Mutations in a Minibinder Designed Against Ribosomal Protein uS10

The target was small ribosomal subunit protein uS10 from an unclassified Mycoplasma, possibly a single domain of it.

Target sequence: MQKLRIRLKAYDSKVLDESIKKIVEVLQGLEADIRGPIPLPTKIEKYTILRSVHKHKDSREQFERRTHVRLMDIYNPNNNIINKLKSLSLPSSVNIEIKF

Starting minibinder sequence: EPDYTLVPIDDPDYDYALKDKDGNIVLYIRIDDDGDPQWYKNEGYEVPDGKPSLFKDPNSIYDNDEDLAIQYEIWELIYQ

Predicted structure:
């Protein structure tokens, strides 16, 4: 059984979910055999910005960045499915990783 | 008989517990505000040898096919 795995990442969950809906609709129109999409745990990165070596104030700026992740599998993809995936137009804020 | 069961729980921090066949809580699941599952190991559970890495470090599941298959199964139970 051949399997193609698609991992989508974005900082904005709304954009990510819209993109995954577009991909699913296209794949269903090609009668692809898909599993998912499923949400993977959000990656949370925390960081503190310090401008000086000042130690008298607890006025550090703390930030977090959340990366949302969606995963789906396509079983036994044909050339039409693969070519369509390569030609997809997604927002630049959405990262797509495809593993064969 | 399944090796694991997913049980909704009434807890302020978690939405589900994953239980083994003996009834022990292996890990907890919370659905965050964006609808993404967050996974928490049960610190009181001693993971037997040979169990998937998901049960020891839920944050390691991004690249392991065994852990991903379990996530597919759990997610389908939550949302069917």
């Amino acid at each position: 059984m051949q399997k193609l795995r698609i991992r989508l990442k974005a900082y904005d969950s709304k954009v990510l979910d819209e993109s995954i809906k577009k991909i699913v609709e296209v794949l269903q129109g090609l009668e692809a055999d898909i599993r998912g999409p499923i949400p993977l745990p959000t990656k949370i990165e925390k960081y503190t910005i310090l401008r000086s070596v000042h130690k008298h104030k607890d006025s550090r700026e703390q930030f977090e960045r959340r990366t949302h992740v969606r995963l789906m599998d396509i079983y036994n993809p044909n050339n039409n499915i693969i070519n369509k995936l390569k030609s997809l137009s997604l927002p630049s804020s959405v990262n797509i990783e495809i593993k064969f | 008989e399944p090796d694991y069961t997913l049980v909704p729980i009434d807890d302020p921090d978690y939405d589900y517990a994953l239980k083994d066949k003996d009834g022990n809580i292996v890990l907890y699941i919370r659905i965050d505000d964006d609808g993404d599952p967050q996974w928490y190991k049960n610190e009181g559970y001693e993971v037997p040898d040979g169990k998937p890495s998901l049960f020891k470090d839920p944050n390691s599941i991004y690249d392991n096919d065994e852990d991903l298959a379990i996530q597919y199964e759990i997610w389908e139970l939550i949302y069917q």

Every structure and every effect on binding described here was predicted by computation, not measured.

The first mutant put glutamate in place of the binder's Asp34 and Asp36, and alanine in place of Glu73. On the target, loop residue Asp34 had rested against Ser13 and His68, while strand residue Asp36 had hydrogen-bonded to Thr42 and His68 and formed a salt bridge with Arg70. Glu73 had only grazed the target's Arg35. The mutant was a poorer predicted binder, and the starting design remained the current lead. No reliable pose emerged. A longer side chain at position 36 may have overshot its partners, although the mutations could not be separated.

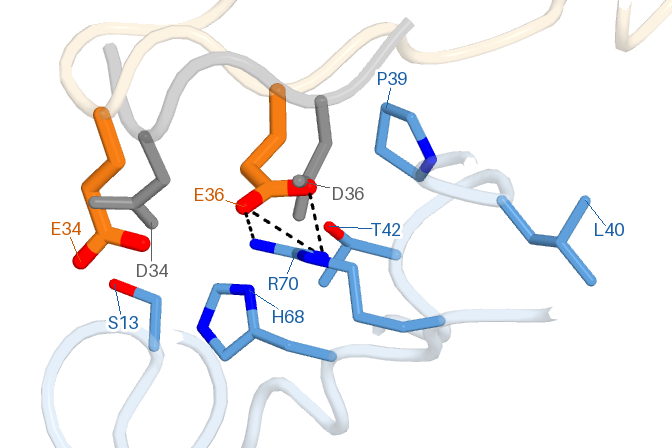
Glutamate in place of Asp34 and Asp36 near the target's Ser13, Thr42, His68 and Arg70, with old side chains gray, new ones orange and target residues blue. Dashes in these pictures mark polar contacts in a single prediction; the text goes by what most predictions agree on, which may be fewer bonds.

Leucine was then tried in place of Glu73, the second-helix residue on the fringe of the target's Arg35. Computed binding went down, and the complex could not be modelled with confidence. So faint an original contact did not explain the loss, though this position may prefer a polar side chain.

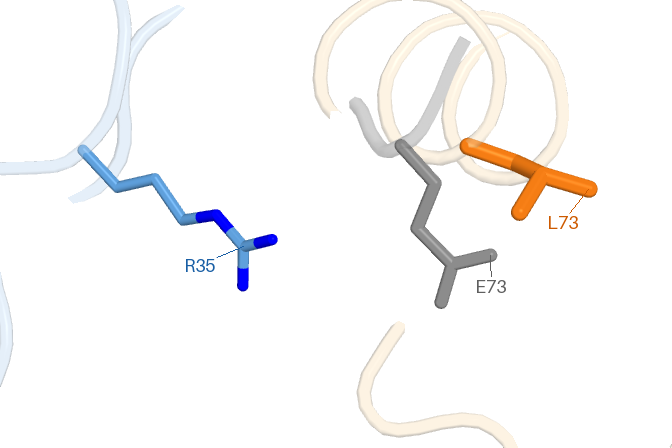
Leucine in place of Glu73, beside the target's Arg35.

The next mutant carried methionine in place of Lys51 and Gln71, isoleucine in place of Leu54, and arginine in place of Glu73. Loop residues Lys51 and Leu54 had made no lasting target contact. In the second helix, Gln71 had brushed the target's Ile38, Leu40 and Pro41, and Glu73 its Arg35. This combination was predicted to improve binding and became the current lead. Met71 packed against the target's Leu40 and Pro41, and the binder's Tyr62 also reached Pro41, while the other new residues stayed clear. A flexible, nonpolar methionine plausibly suited this hydrophobic patch better than an amide, but its contribution was not isolated.

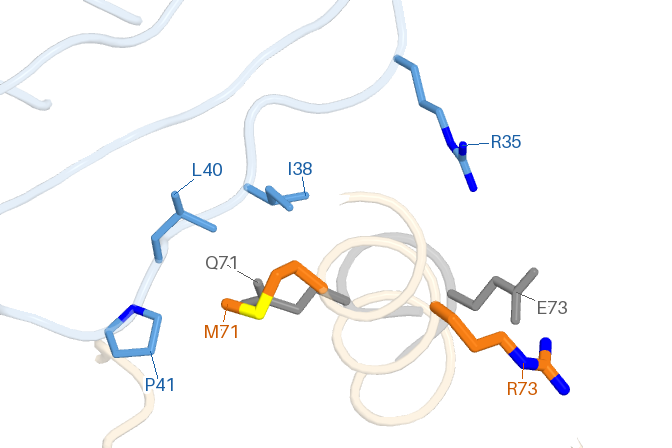
Methionine in place of Gln71 and arginine in place of Glu73, with the target's Arg35, Ile38, Leu40 and Pro41.

Asparagine in place of Gln38, valine in place of Tyr62, tyrosine in place of Met71 and isoleucine in place of Tyr72 were introduced together. Gln38 had hydrogen-bonded to the target's Thr42. Tyr62 had made a backbone hydrogen bond to the target's Arg7 and touched Pro41, which Met71 also covered along with Leu40. Tyr72 had lain across the target's Arg35, Ile38, Leu71 and Asp73, hydrogen-bonding to the last. The mutant ranked worse and had no dependable pose. Losing the broad ring at position 72 while adding one at 71 may have spoiled the fit of the helix.

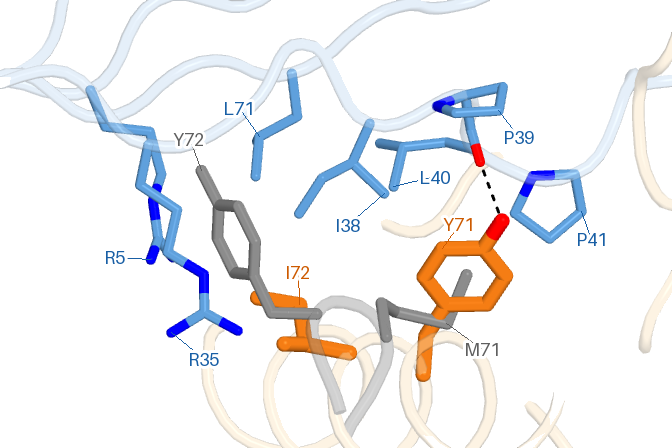
Tyrosine in place of Met71 and isoleucine in place of Tyr72, near the target's Arg35, Ile38, Leu40, Pro41 and Leu71.

Another mutant had only leucine in place of Tyr62, the first-helix residue touching the target's Arg7 and Pro41. Computed binding was essentially unchanged, and the current lead was retained. Leu62 lost the packing on Pro41 but kept the backbone hydrogen bond to Arg7, suggesting that the ring added little at this stage.

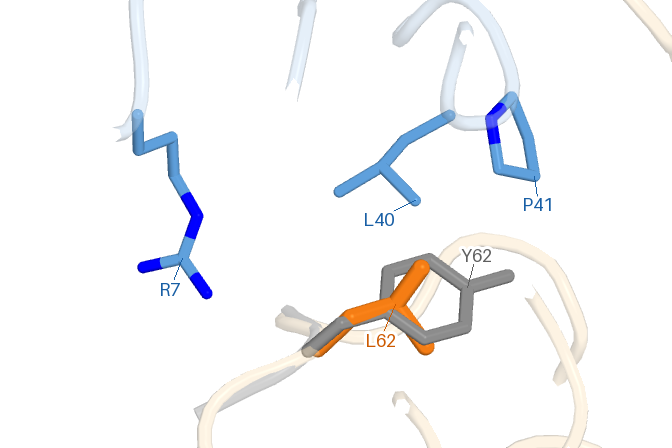
Leucine in place of Tyr62, with the target's Arg7, Leu40 and Pro41.

Leucine was next put in place of Trp39, a binder strand residue that had packed against the target's Pro41. The result was a much better predicted binder, which became the current lead. Leu39 touched the same proline, so the contacts alone did not account for the gain. The smaller side chain may have covered Pro41 without the crowding of a bulky indole.

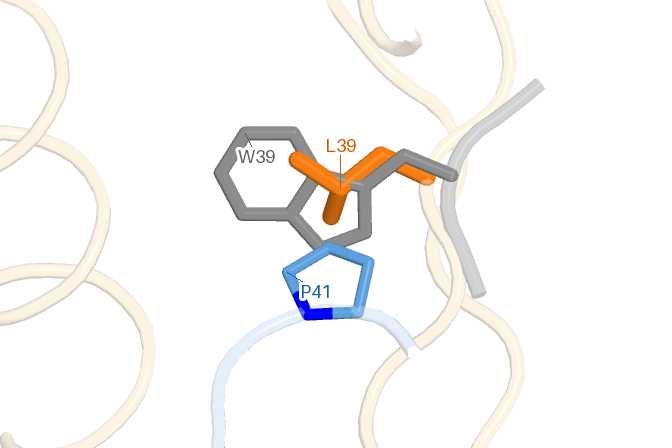
Leucine in place of Trp39, against the target's Pro41.

A further mutant combined valine in place of Leu39, arginine in place of Leu68 and phenylalanine in place of Met71. On the target, Leu39 had touched Pro41, Leu68 had sat against Arg5, Leu40 and Leu71, and Met71 had covered Leu40 and Pro41. These mutations were predicted to destabilize the complex severely, and no trustworthy pose was found. Arg68 would have brought a positive charge among the target's leucines and beside its Arg5, a likely penalty, though the other mutations may have contributed.

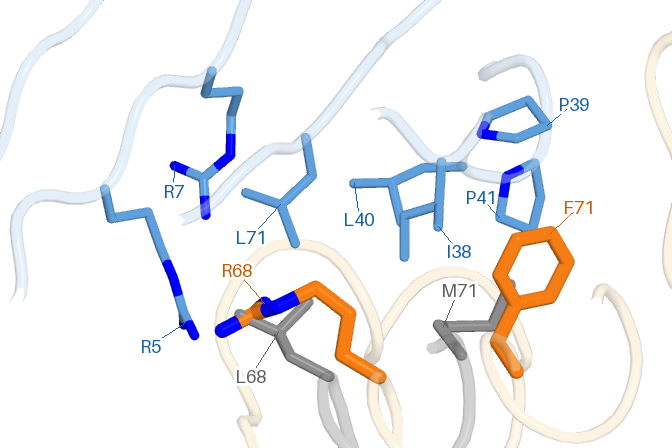
Arginine in place of Leu68 and phenylalanine in place of Met71, near the target's Arg5, Leu40, Pro41 and Leu71.

Methionine in place of Gln38 and Tyr72 was then combined with valine in place of Tyr62 and glutamine in place of Glu76. Gln38 had bonded to the target's Thr42, Tyr62 had met its Arg7 and Pro41, Tyr72 had spanned its Arg35, Ile38, Leu71 and Asp73, and Glu76 had formed a salt bridge with its Arg35. Computed binding fell sharply. Met38 packed on the target's Thr42 and Ile44, but Val62 only skimmed its former partners, the binder's Met72 retained just Ile38, and Gln76 made no stable contact. Giving up both the ring and the charge beside Arg35 probably loosened this end of the helix.

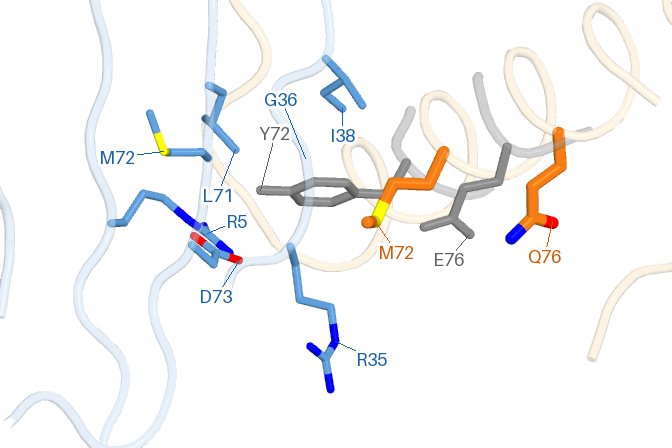
Methionine in place of Tyr72 and glutamine in place of Glu76, with the target's Arg35, Ile38, Leu71 and Asp73.

The following mutant had asparagine in place of Asp63, glutamate in place of Asp65 and phenylalanine in place of Tyr72. Asp63 had formed a salt bridge with the target's Arg7, and Asp65 with its Lys3 and Arg5. Tyr72 had supplied both ring packing and hydrogen bonding to the target's Asp73. The mutant ranked better and was adopted as the current lead. Asn63 lost its contact, Glu65 paired with the target's Arg5 and Lys99, and Phe72 kept the packing without the hydrogen bonds. Elsewhere, the binder's Asp34 gained a hydrogen bond to the target's Ser13, Ile61 packed on Pro41, and Tyr62 exchanged its packing on that proline for a bond to its backbone. The ring at position 72 thus seemed more important than its hydroxyl, although no one mutation could be credited.

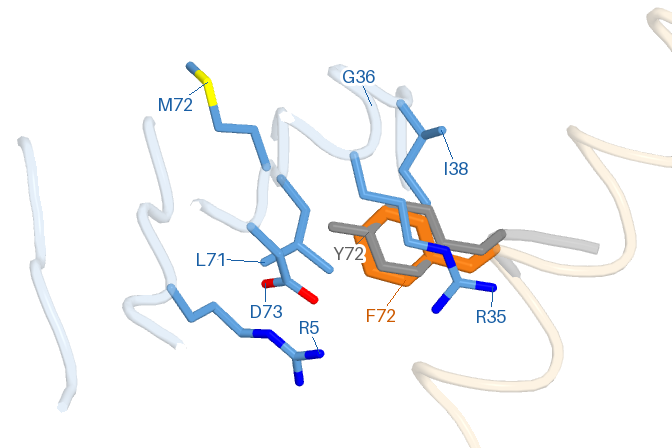
Phenylalanine in place of Tyr72, against the target's Arg35, Ile38, Leu71 and Asp73.

Threonine in place of Asp36, proline in place of Met71, alanine in place of Phe72 and leucine in place of Ile78 came next. Asp36 had engaged the target's Thr42, His68 and Arg70, Met71 and Phe72 had packed on its surface around Leu40 and Ile38, and Ile78 had no regular partner. This was a far poorer predicted binder. Thr36 merely packed on the target's Pro39, and the binder's Asp34 lost Ser13 and His68. Pro71 kept its contacts, Ala72 hardly reached the target, and Leu78 remained unengaged. New contacts from Gln38 to the target's Thr42 and from Glu65 to its Arg7 apparently could not offset the missing carboxylate and ring, and proline may also have strained the helix.

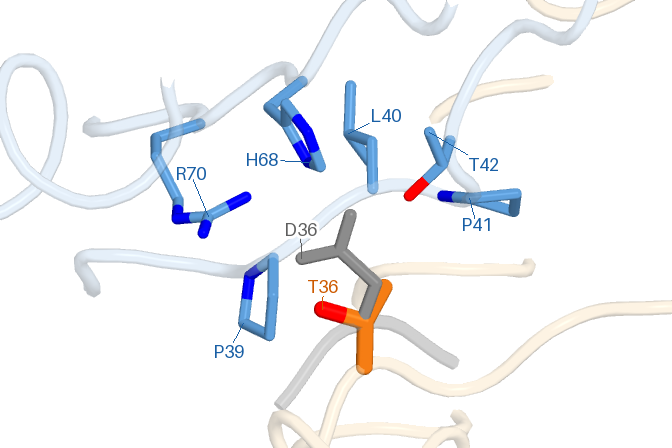
Threonine in place of Asp36, near the target's Pro39, Thr42, His68 and Arg70.

Serine was then put in place of Asp11, a binder loop residue away from the interface. Computed binding stayed about level, and the mutation was not carried forward. Ser11 likewise did not engage the target, consistent with a tolerant position, and an added contact between the binder's Phe72 and the target's Met72 brought no evident benefit.

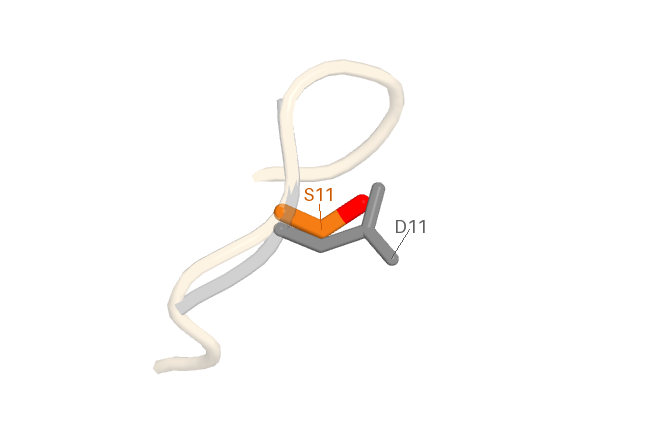
Serine in place of Asp11, with no target residue close enough to be drawn.

Another mutant placed serine, proline and methionine in place of Gly35, Asp36 and Phe72, respectively. Gly35 had lightly touched the target's Pro39, Asp36 had bonded to its Thr42, His68 and Arg70, and Phe72 had covered its Arg35, Ile38, Leu71 and Asp73. The mutations were predicted to impair binding greatly, leaving the pose uncertain. The carboxylate and the ring were again lost together, and proline, which lacks a backbone NH, may have distorted the strand.

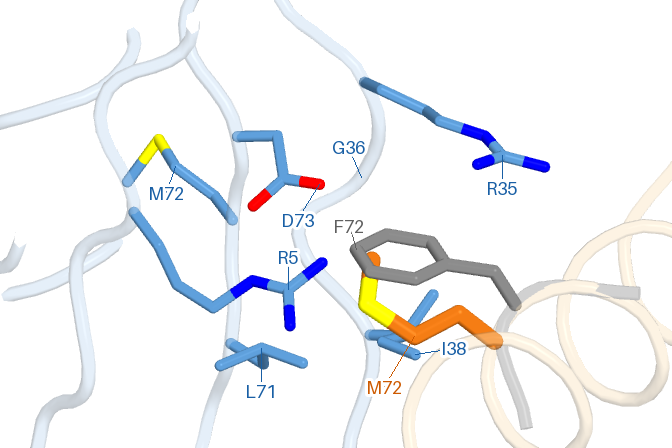
Methionine in place of Phe72, overlaid on the current lead's pose near the target's Arg35, Ile38, Leu71 and Asp73.

Methionine in place of Leu39 and Leu68 was tested with isoleucine in place of Met71 and tyrosine in place of Phe72. The first three residues had together enclosed the target's Leu40 and Pro41, with Leu68 also meeting Arg5 and Leu71, and Phe72 had lain beside Ile38. Despite these conservative exchanges, the mutant ranked much worse. Met39 still touched the target's Pro41 and Tyr72 regained a hydrogen bond to Asp73, but Met68 lost Leu40 and Ile71 lost Pro41. The binder's Pro37 and Asp34 also lost Leu40 and Ser13, respectively. The patch appeared to require particular shapes as well as hydrophobicity.

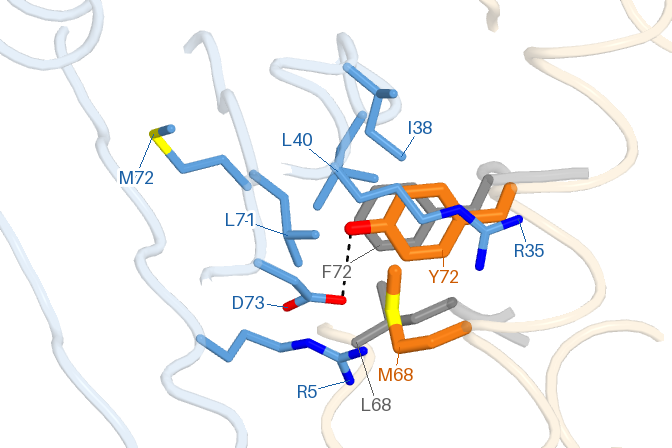
Methionine in place of Leu68 and tyrosine in place of Phe72, with the target's Arg5, Leu40, Leu71 and Asp73.

The next mutant had glutamate in place of Asp34, asparagine in place of Asp67 and phenylalanine in place of Trp75. Asp34 had contacted the target's Ser13 and His68, and Asp67 had no steady partner. Trp75, in the second helix, had packed on the target's Ile38 and Pro39 and bonded to the backbone of the latter. It ranked about the same, so the current lead stood. Glu34 held Ser13 but not His68, Asn67 stayed free, and Phe75 kept the packing without the hydrogen bond. The binder's Tyr62 and Phe72 gained packing, while Tyr62 lost bonds to the target's Thr42 and Lys43 and Met71 lost Pro41. These shifts may have balanced out.

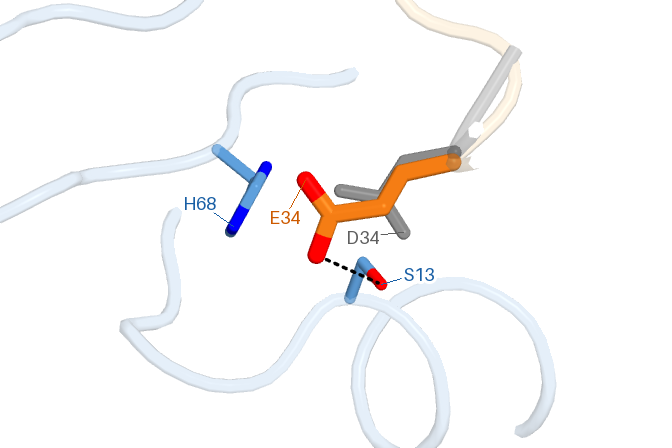
Glutamate in place of Asp34, beside the target's Ser13 and His68.

Glutamate in place of Asp34 and phenylalanine in place of Trp75, whose partners were as just described, were also combined with serine in place of the distant Asp11. Computed binding again showed no clear change, and the mutant was not kept. Glu34 retained only its hydrogen bond to the target's Ser13, Phe75 packed on Ile38 and Pro39, and Ser11 made no contact. Position 34 therefore seemed to accept either acid, and position 75 either ring.

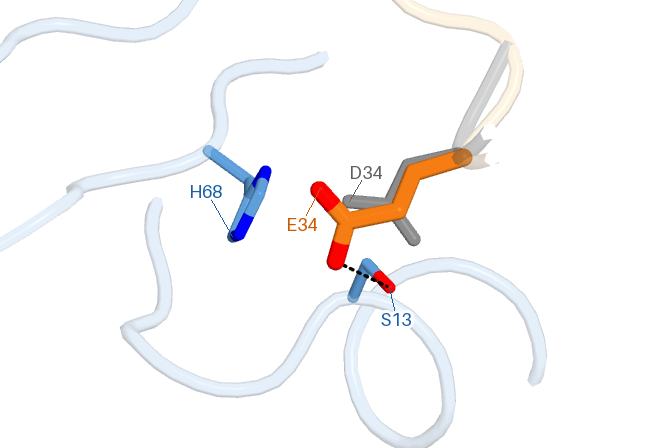
Glutamate in place of Asp34 in this combination, with the target's Ser13 and His68.

Aspartate in place of Pro37 and glutamate in place of Leu39 were joined by phenylalanine in place of Met71 and proline in place of Phe72. Pro37 had packed along the target's Pro39, Leu40 and Pro41, a stretch that Leu39 and Met71 also touched, while Phe72 had covered the area around Ile38. The complex was predicted to be strongly destabilized, and no credible pose was obtained. Charges against a nonpolar loop and a proline within the helix were both plausible causes.

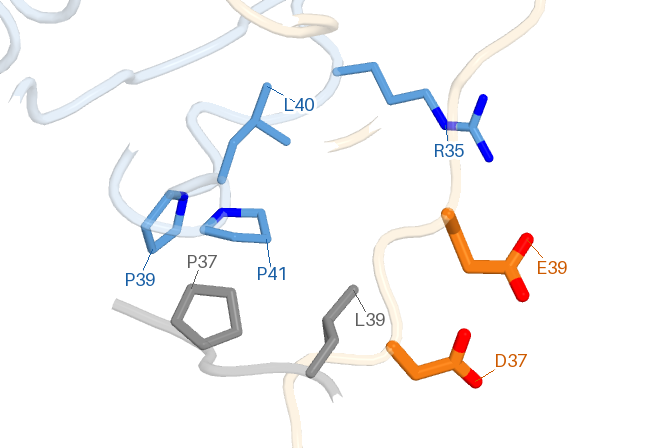
Aspartate in place of Pro37 and glutamate in place of Leu39, overlaid on the current lead's pose near the target's Pro39, Leu40 and Pro41.

Phenylalanine in place of Tyr62 was tried with tyrosine in place of Phe72 and methionine in place of Glu76. Tyr62 had bonded to the target's Arg7 and to the backbone of Pro41, Thr42 and Lys43. Phe72 had packed on the target's Arg35 and its neighbors, and Glu76 had paired with that arginine. Computed binding went down. Phe62 kept the Arg7 bond and packed on Pro41 but lost the other hydrogen bonds, Met76 made no lasting contact, and the binder's Pro37 and Ile61 lost packing. New hydrogen bonds from Tyr72, Gln38 and Asn63 apparently did not make up for these losses.

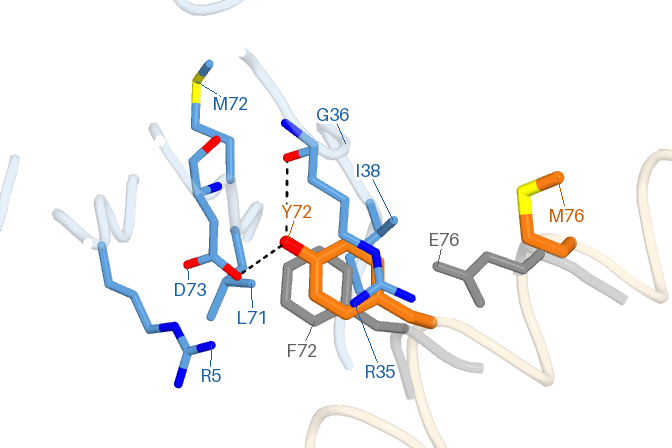
Tyrosine in place of Phe72 and methionine in place of Glu76, near the target's Arg35, Ile38 and Asp73.

The best design overall, a far better predicted binder than the start, carried Leu39, Met51, Ile54, Asn63, Glu65, Met71, Phe72 and Arg73, and its interface was modelled with confidence.

Final minibinder sequence: EPDYTLVPIDDPDYDYALKDKDGNIVLYIRIDDDGDPQLYKNEGYEVPDGMPSIFKDPNSIYNNEEDLAIMFRIWELIYQ

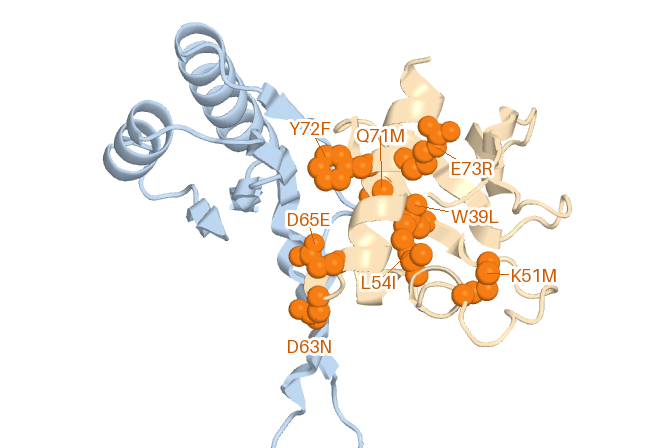
The final complex, with the target pale blue, the binder pale orange and side chains that differ from the start shown as orange spheres.

Taken together, the predictions favored close-fitting nonpolar side chains around the target's loop from Ile38 to Pro41. On the binder these were Pro37, Ile61, Leu68, Met71 and Leu39, the only residue shown to improve computed binding by itself. They also favored aromatic rings at positions 72 and 75, over the target's Ile38. Acids at the rim completed the interface, with Asp36 facing the target's Thr42, His68 and Arg70, Glu65 its Arg5 and Lys99, Glu76 its Arg35, and either acid at position 34 its Ser13. Tyr62 added hydrogen bonds along the target's backbone, although leucine had sufficed in an earlier lead.

The predictions disfavored tryptophan at position 39 and leucine at 73. On the less direct evidence of combined mutations, they also argued against replacing Asp36 or Glu76, removing the ring at 72, adding one at 71, placing charges against the nonpolar patch, and introducing proline into the binding strand or helix.